Interviewer: A lone tryptophan sits among the residues of this site on dichloromethane dehalogenase, our target. The starting binder is a 64-residue minibinder with three helices.

Target: MKLIIANKNYSTWSLRGWLVLRGFDIDFEEVDLDLFTDAFYTEVGKHSGAGKVPVLVDGDVAVWDSLAICEYVNEQYLNGKGWPEGVAQRAKARTLSAEMHSGFTTLRGEMPMNIRARRNVSASDACLKDIARIDEIWTEQMAQFGDKGGWLFGDFSIADVMYAPVALRFLTYGVSVSAEAQRYMEKVLGSVAMKQWIQESKLNTVVVPQGEVGTDVAE

Starting binder: MTKEEAIDAYIALQQFVDRLDEALNELEAEGFDEATEEPRKTLNALKEIQIALMEMGGFDRDFF

Folding the sequences together gives this model.
């Protein structure tokens, strides 16, 4: 199967589509494109009327939307094990994933993923509220599962796929969180898959001006 | 406005927002907190305009 993604330094949607495959050790061919180029629009347009990444192509099936890709992979390749066992925890994992998928608009806008950068930015009150909600989610889950595997529901799940890009946002902009949320952030950033993504993201030095926010942290 | 024009306007506005934020941080560090109160409200309003420009430009900061 083939995964079409864009600029690993900037695209959190691409990271989610990639991480559900790499994080569950599923073989795939990667097509990595530069955002806002003719090659990008041509290749994505072959498979998606939405014109967005990520796009998963599996034989005659095309899936666009990172959460839809996660559910497709869960059903077709993971035998349902992409979500936690038990009805209550699985429902919560889906609820938290949907919250990440549809929300946190101000955090997304004010603190775009920019893996190679360390930046100063003054967060608005609305952005601080988004950060506080993430901190609350991570704190609660780590209090319950931090010693049971260290992922949001113990074992690595689609919930972690959905929240992983936030750890990179917080790193770039120096966001402070609770000790329990810091444990989760360190778990994510220290994982094999995330280290690979971070390393590969630095190979493409193309700057996307729309993704550049804040002023450089002095070294 | 075309998508390209919206993207160009967004980039220019982001550059202004970054410079203003830096200047306000410097003024606050020097003890001019009262003078920066109203400019901070303007900065936040400019960020709302940026949301509209992203929609018109066909992108978001999660990058597709």
């Amino acid at each position: 199967m083939k995964l079409i993604i864009a600029n690993k330094n900037y695209s959190t949607w691409s990271l989610r589509g990639w991480l559900v495959l790499r994080g569950f050790d599923i073989d795939f061919e990667e097509v990595d494109l530069d955002l806002f180029t003719d090659a990008f629009y041509t290749e994505v347009g072959k498979h998606s009327g939405a014109g967005k990444v990520p796009v998963l192509v599996d034989g005659d099936v095309a899936v666009w939307d990172s959460l839809a890709i996660c559910e497709y992979v869960n059903e077709q390749y993971l035998n349902g094990k992409g979500w936690p066992e038990g009805v209550a925890q699985r429902a919560k994992a889906r609820t938290l994933s949907a919250e990440m998928h549809s929300g946190f608009t101000t955090l997304r806008g004010e603190m775009p993923m920019n893996i190679r950068a360390r930046r100063n930015v003054s967060a608005s009150d609305a952005c601080l509220k988004d950060i506080a909600r993430i901190d609350e989610i991570w704190t609660e889950q780590m209090a319950q599962f931090g010693d049971k595997g260290g992922w949001l529901f113990g074992d690595f799940s689609i919930a972690d796929v959905m929240y992983a890009p936030v750890a990179l946002r917080f790193l770039t902009y120096g966001v402070s969180v609770s000790a329990e949320a810091q444990r989760y952030m360190e778990k994510v950033l220290g994982s094999v898959a995330m280290k690979q993504w971070i390393q590969e993201s630095k190979l493409n030095t193309v700057v996307v001006p729309q993704g550049e926010v804040g002023t450089d942290v002095a070294e | 406005m075309t998508k390209e024009e919206a993207i160009d306007a967004y980039i220019a506005l982001q550059q202004f927002v970054d410079r203003l934020d830096e200047a306000l941080n410097e003024l606050e560090a020097e003890g001019f907190d009262e003078a920066t109160e109203e400019p901070r409200k303007t900065l936040n309003a400019l960020k709302e305009i940026q949301i509209a420009l992203m929609e018109m430009g066909g992108f978001d900061r999660d990058f597709f």

How should we read the comparisons?

Designer: Every structure and outcome here is computed, so the effects are plausible but unconfirmed by measurement. Each variant is compared with the template, the best design so far.

Interviewer: Take K to G at position 47, in the binder's second helix. The lysine forms a salt bridge with target E110 and a hydrogen bond to the S122 backbone. Would dropping this edit mean missing a better predicted binder?

Designer: No, drop it; predicted binding declines sharply. No reliable complex emerges. Glycine can make neither side-chain interaction, and it may also loosen the helix.

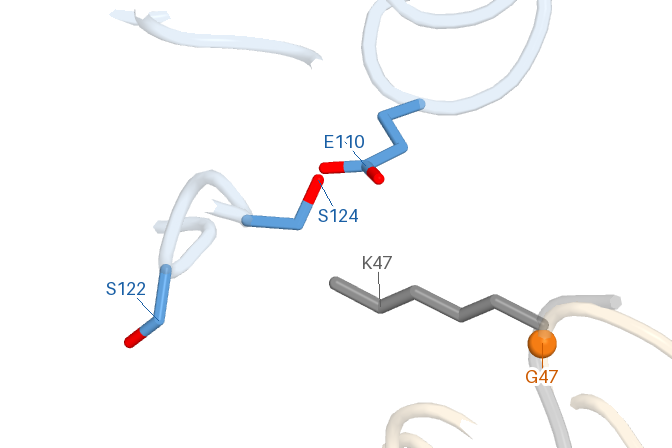
K to G at position 47 near target E110, S122 and S124, with the old side chain gray, the new one orange and target residues blue. Each close-up shows one of several predicted models, with close polar atoms joined by dashes; the text follows the consensus of the predictions, so the two can differ.

Interviewer: F to L at position 63, in the third helix, replaces a ring lying against target Y10, S11, L35, F36, Q210 and G211. Is that favourable or unfavourable?

Designer: Favourable, by prediction, and it becomes the template. Leucine keeps target Y10, L35, F36 and Q210, trades S11 and G211 for V208, and binder F64 now reaches target P112. A smaller hydrophobic group may let the chain's end settle more comfortably.

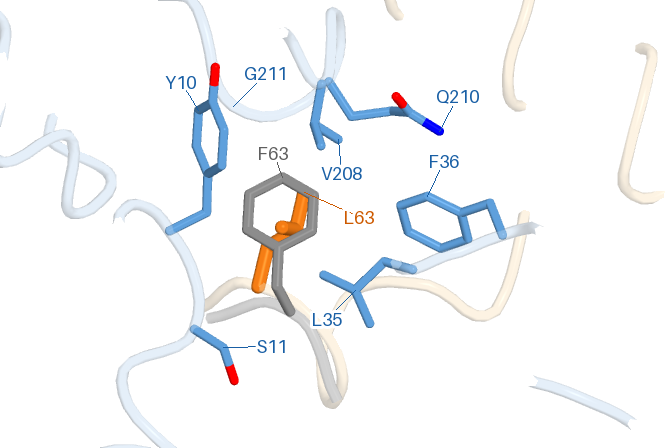
F to L at position 63, with target Y10, L35, F36, V208 and Q210.

Interviewer: In the same helix, F59 rests on target F36 and Q210. Is the target predicted to be bound less tightly after F to H at position 59?

Designer: Yes, much less tightly, the model suggests, and it cannot place the binder with confidence. Histidine is more polar and probably a poor partner for the greasy ring of F36.

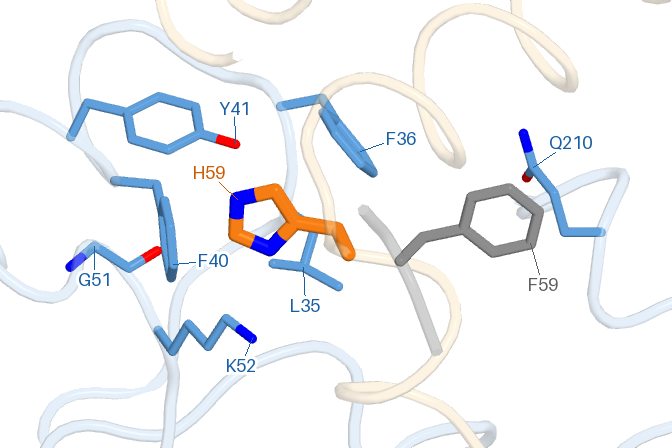
F to H at position 59, with target L35, F36 and Q210.

Interviewer: F to G at position 64 changes the binder's last residue, which touches target R108 and P112 and bonds to R108 through its backbone. Can I leave it off the panel?

Designer: Keep it; predicted binding improves, so this is now the template. The glycine backbone hydrogen-bonds to both R108 and R169. Binder D60 gains a backbone bond to target W13, L63 one to T12, and I51 meets G109, though a few other contacts go. Removing the ring seems to let the tail's backbone fit more closely.

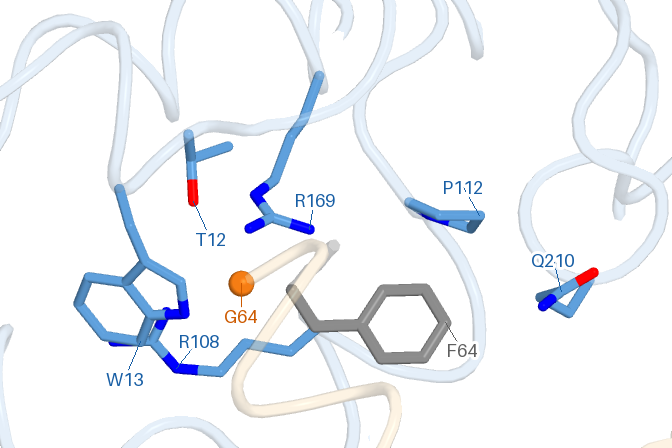
F to G at position 64, with target T12, R108, P112 and R169.

Interviewer: Consider D to W at position 18 with M to Q at position 54. D18, in the first helix, bonds to the target's G214 backbone; M54, in the second, covers G109. Favourable or unfavourable?

Designer: Strongly unfavourable in the prediction, with no trustworthy binding geometry. Tryptophan could crowd the loop, or glutamine could spoil a nonpolar contact. This pair cannot separate the two.

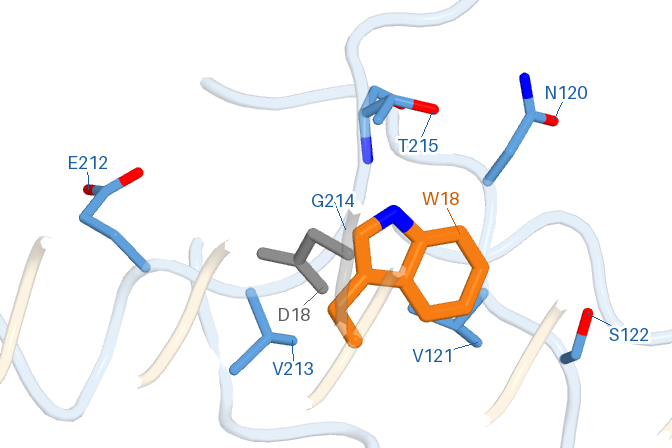
D to W at position 18, with target V213, G214 and T215.

Interviewer: Does modelled binding weaken with I to V at position 7 plus R to H at position 61? The isoleucine, in the first helix, only grazes target Q210, and the arginine, in the third, lies against K52.

Designer: Yes, it is predicted to weaken. V7 touches Q210 and H61 makes a backbone bond to W13, but binder D60 loses its own bond there, I51 leaves G109, and D62 stops packing on K52. Those shifts may outweigh the gains, though neither edit can be singled out.

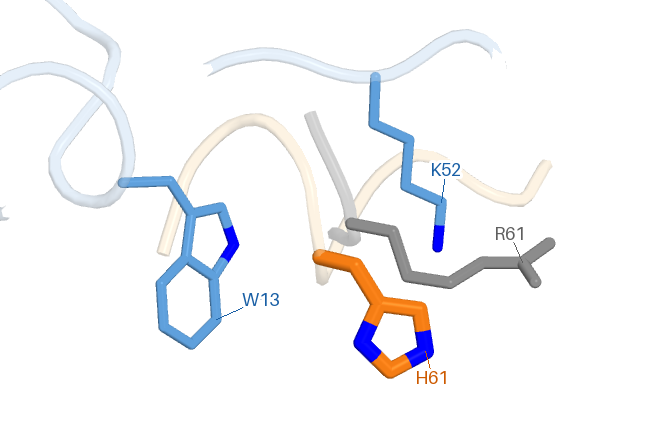
R to H at position 61, with target W13 and K52.

Interviewer: Binder D62 now forms a salt bridge with target K52, touches F36 and bonds through its backbone to S11. Would I miss a better predicted binder by skipping D to Y at position 62?

Designer: No; modelled binding declines. Tyrosine keeps the S11 bond, packs against L35, F36 and F40, and bonds to the G51 backbone. But the salt bridge goes, as do binder L63's bonds to T12. The added packing apparently doesn't cover those losses.

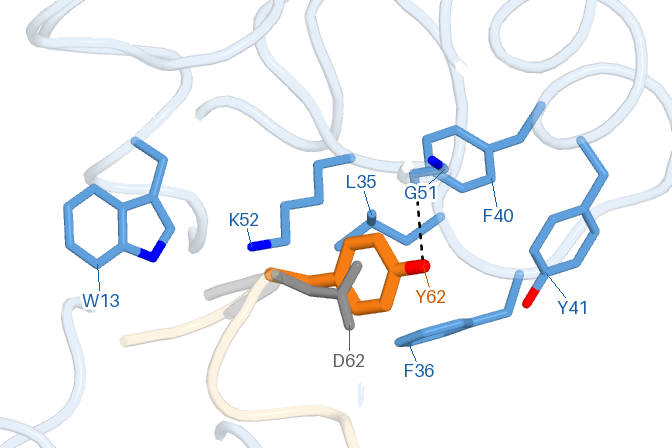
D to Y at position 62, with target L35, F36, F40, G51 and K52.

Interviewer: How would you class R to Y at position 61, where the arginine leans on target K52?

Designer: As very unfavourable for predicted binding. The model finds no convincing arrangement. A rigid ring may fit badly where a flexible chain could bend away, but there are no contacts to confirm that.

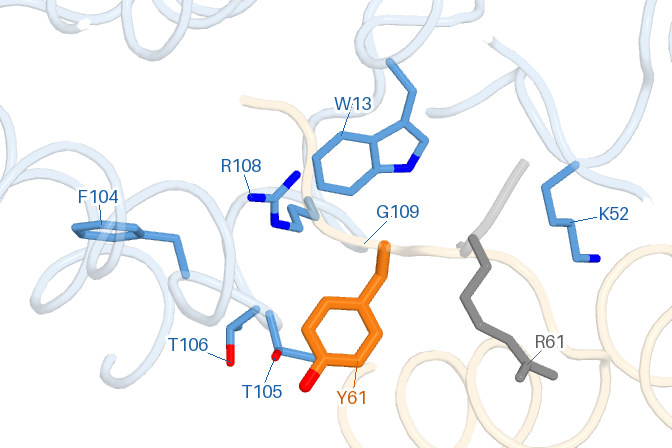
R to Y at position 61, with target W13, K52 and R108.

Interviewer: Binder G64 holds target R108 and R169 through its backbone. Is the computed grip looser after G to L at position 64?

Designer: Yes, it is expected to be looser. Leucine keeps both bonds and packs on R108 and P112, but binder L63 loses T12 and I51 loses G109. As with phenylalanine, bulk here seems to displace the neighbouring backbone.

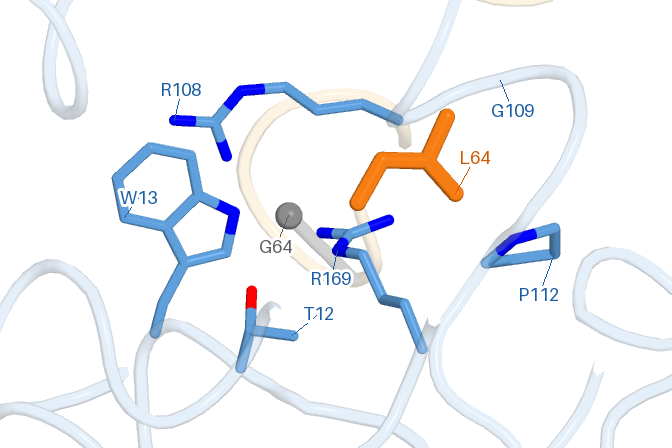
G to L at position 64, with target T12, R108, P112 and R169.

Interviewer: D to S at position 21 comes with K to Q at position 47. Both original residues hydrogen-bond to target S122, and the lysine also pairs with E110. Is the variant worth keeping?

Designer: No, computed binding falls steeply and the binder's position becomes uncertain. Serine is shorter and glutamine uncharged, so both helices may lose their hold on S122, along with the salt bridge. Each edit's share is unknown.

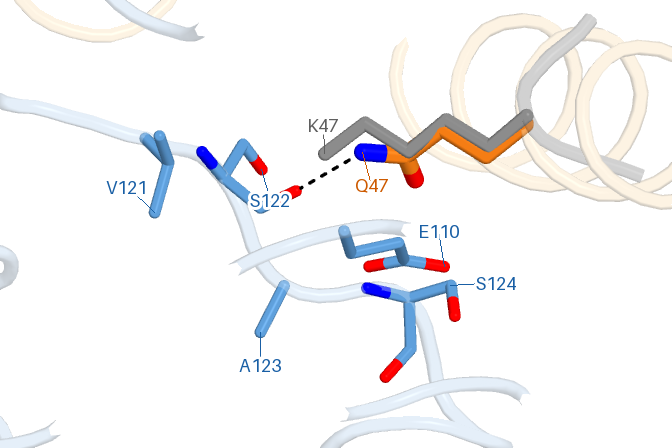
K to Q at position 47, with target E110, S122 and S124.

Interviewer: Give me a verdict on E to F at position 22, where the first helix's glutamate rests against target T215.

Designer: Predicted to be highly unfavourable. The ring hardly reaches T215, and binder D62 loses its salt bridge with K52, some way off. These changes don't readily explain so large a drop.

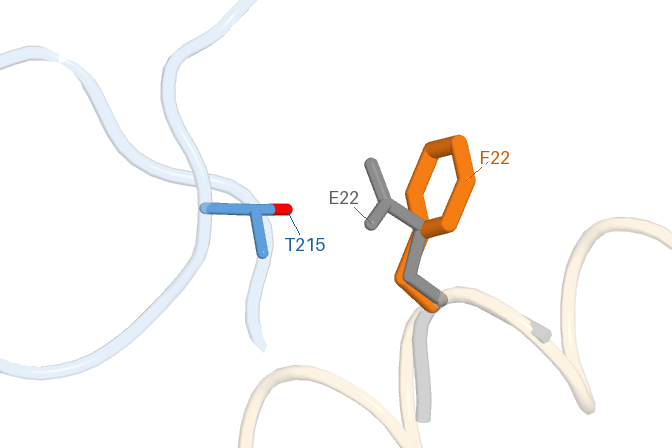
E to F at position 22, with target T215.

Interviewer: Is the target expected to be held less tightly with M to S at position 54 and D to A at position 60? The methionine covers target G109, and the aspartate's backbone bonds to W13.

Designer: Yes, far less tightly by prediction, with no dependable complex. Serine may be too short to cover G109. Alanine could still make a backbone bond, but the aspartate might help shape the third helix, so either edit could matter.

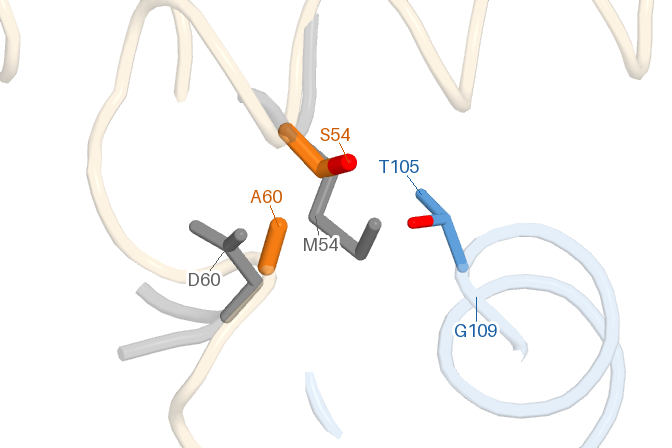
M to S at position 54 and D to A at position 60, with target T105 and G109.

Interviewer: D to A at position 21 replaces a residue bonded to both the side chain and backbone of target S122. Would discarding it cost me a better predicted binder?

Designer: No, the model expects weaker binding. Alanine only brushes S122 and makes neither bond. As a lone edit, it suggests those hydrogen bonds contribute.

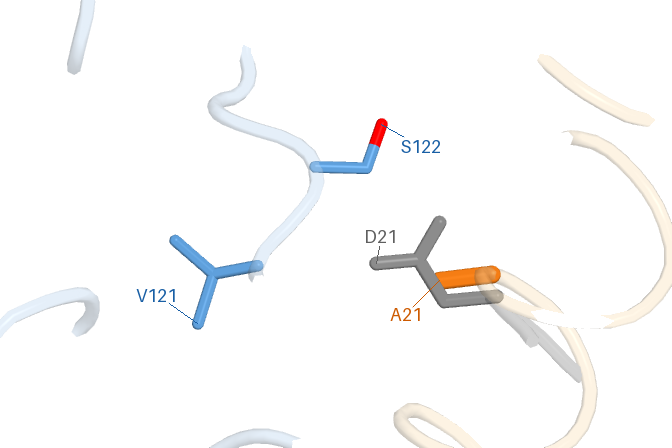
D to A at position 21, with target V121 and S122.

Interviewer: What about K to G at position 47 together with I to K at position 51? K47 engages target E110 and S122, while I51, a turn along the helix, sits on G109. Favourable or unfavourable?

Designer: Heavily unfavourable, as modelled, and no credible placement appears. The new lysine doesn't make up for the old one. The glycine edit has a similar effect alone, so we learn little about position 51 itself.

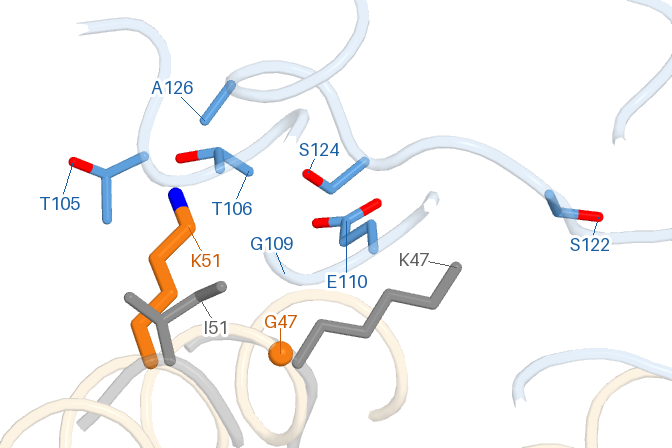
K to G at position 47 and I to K at position 51, with target G109, E110 and S122.

Interviewer: Binder D18 touches target G214 and hydrogen-bonds to its backbone. Does D to A at position 18 reduce the computed affinity?

Designer: Yes, predicted affinity falls. Alanine still touches G214 but loses the bond, and a new one from binder Q14 to the E212 backbone apparently doesn't compensate. This loop seems to want a polar partner.

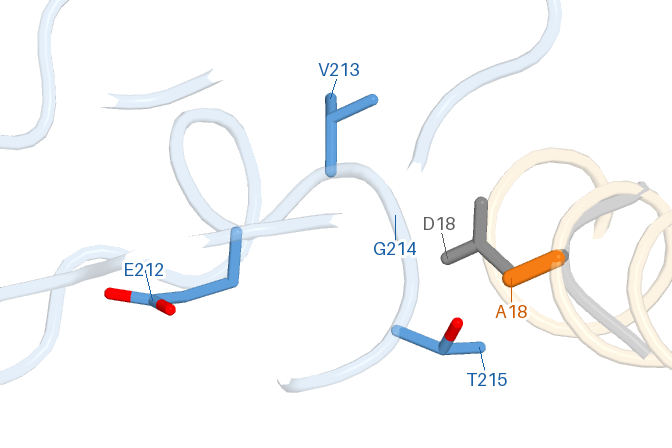
D to A at position 18, with target E212, V213 and G214.

Interviewer: Should the panel include I to F at position 7 with D to P at position 62? I7 skims target Q210, and D62 contacts S11, F36 and K52.

Designer: No; predicted binding is far poorer, without a well-defined complex. Proline removes the charge and the backbone NH, and could distort the helix. The added ring at position 7 may contribute too.

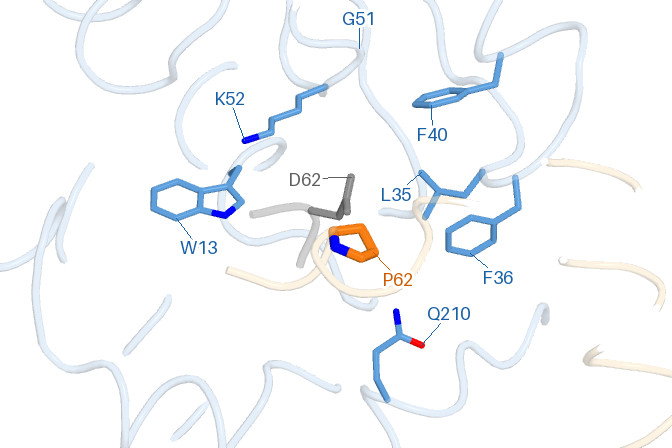
D to P at position 62, with target L35, F36 and K52.

Interviewer: Judge R to E at position 61 combined with D to Y at position 62. The arginine touches target K52; the aspartate forms the salt bridge with it and also meets F36 and S11.

Designer: Favourable in the prediction, and it becomes the template. E61 takes over the salt bridge. Y62 packs on L35, F36, F40 and K52 and bonds to G51 and S11, while binder L63 keeps T12. Since tyrosine alone does worse, the likely explanation is that moving the acid next door frees position 62 for a ring. We have no variant with the glutamate alone.

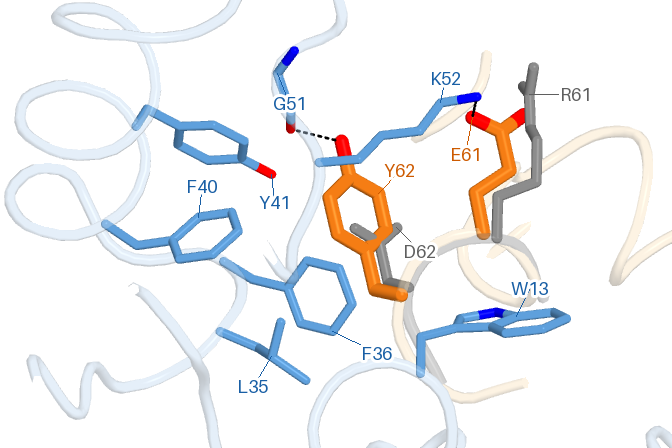
R to E at position 61 and D to Y at position 62, with target L35, F36, F40 and K52.

Interviewer: Is the target predicted to be bound less tightly after I to T at position 7 and N to Q at position 25? These first-helix residues make only glancing contact with target Q210 and S122, respectively.

Designer: Yes, less tightly, according to the model. T7 meets Q210, and Q25 bonds to N120 and S122. However, binder L63 loses its bonds to T12, and G64 picks one up instead. That shift may be the cost, but I can't assign it to either edit.

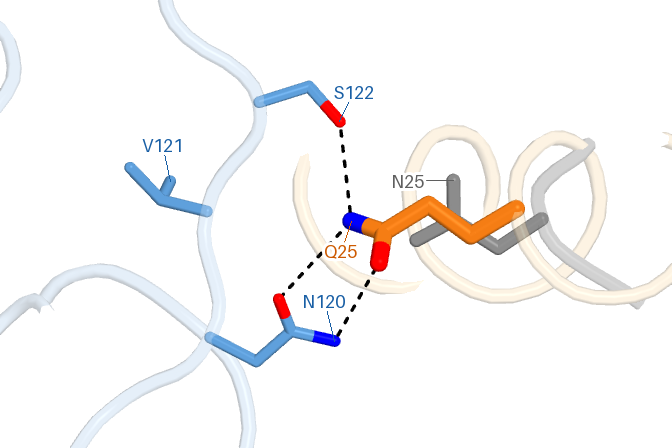
N to Q at position 25, with target N120, V121 and S122.

Interviewer: Which design comes out best overall?

Designer: The one carrying R to E at position 61, D to Y at 62, F to L at 63 and F to G at 64. Its modelled interface is confident, and it is predicted to bind far better than the start.

Final binder: MTKEEAIDAYIALQQFVDRLDEALNELEAEGFDEATEEPRKTLNALKEIQIALMEMGGFDEYLG

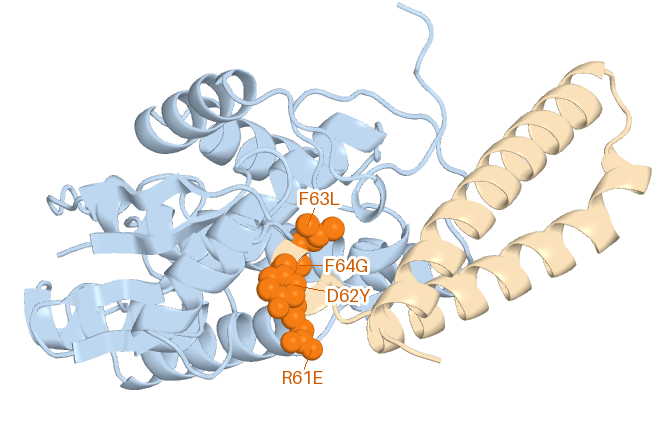
The final complex, with the target pale blue, the binder pale orange and side chains that differ from the start as orange spheres.

Interviewer: So what does this target want from a binder?

Designer: The predictions favor polar anchors on the first two helices: binder K47 for target E110 and S122, D21 for S122, and D18 for the G214 backbone. They also favor retaining E22, for less obvious reasons. Binder I51 and M54 cover target G109, though neither is changed alone.

At the binder's far end, they favor hydrophobic F59 against target F36, an acid at 61 for K52, and, alongside that acid, tyrosine at 62 for L35, F36 and F40. Leucine at 63 and glycine at 64 leave the backbone within reach of target T12, R108 and R169. They argue against removing the polar anchors, leaving K52 without an acidic partner, placing rings at 22 or 61, or adding bulk at the last residue.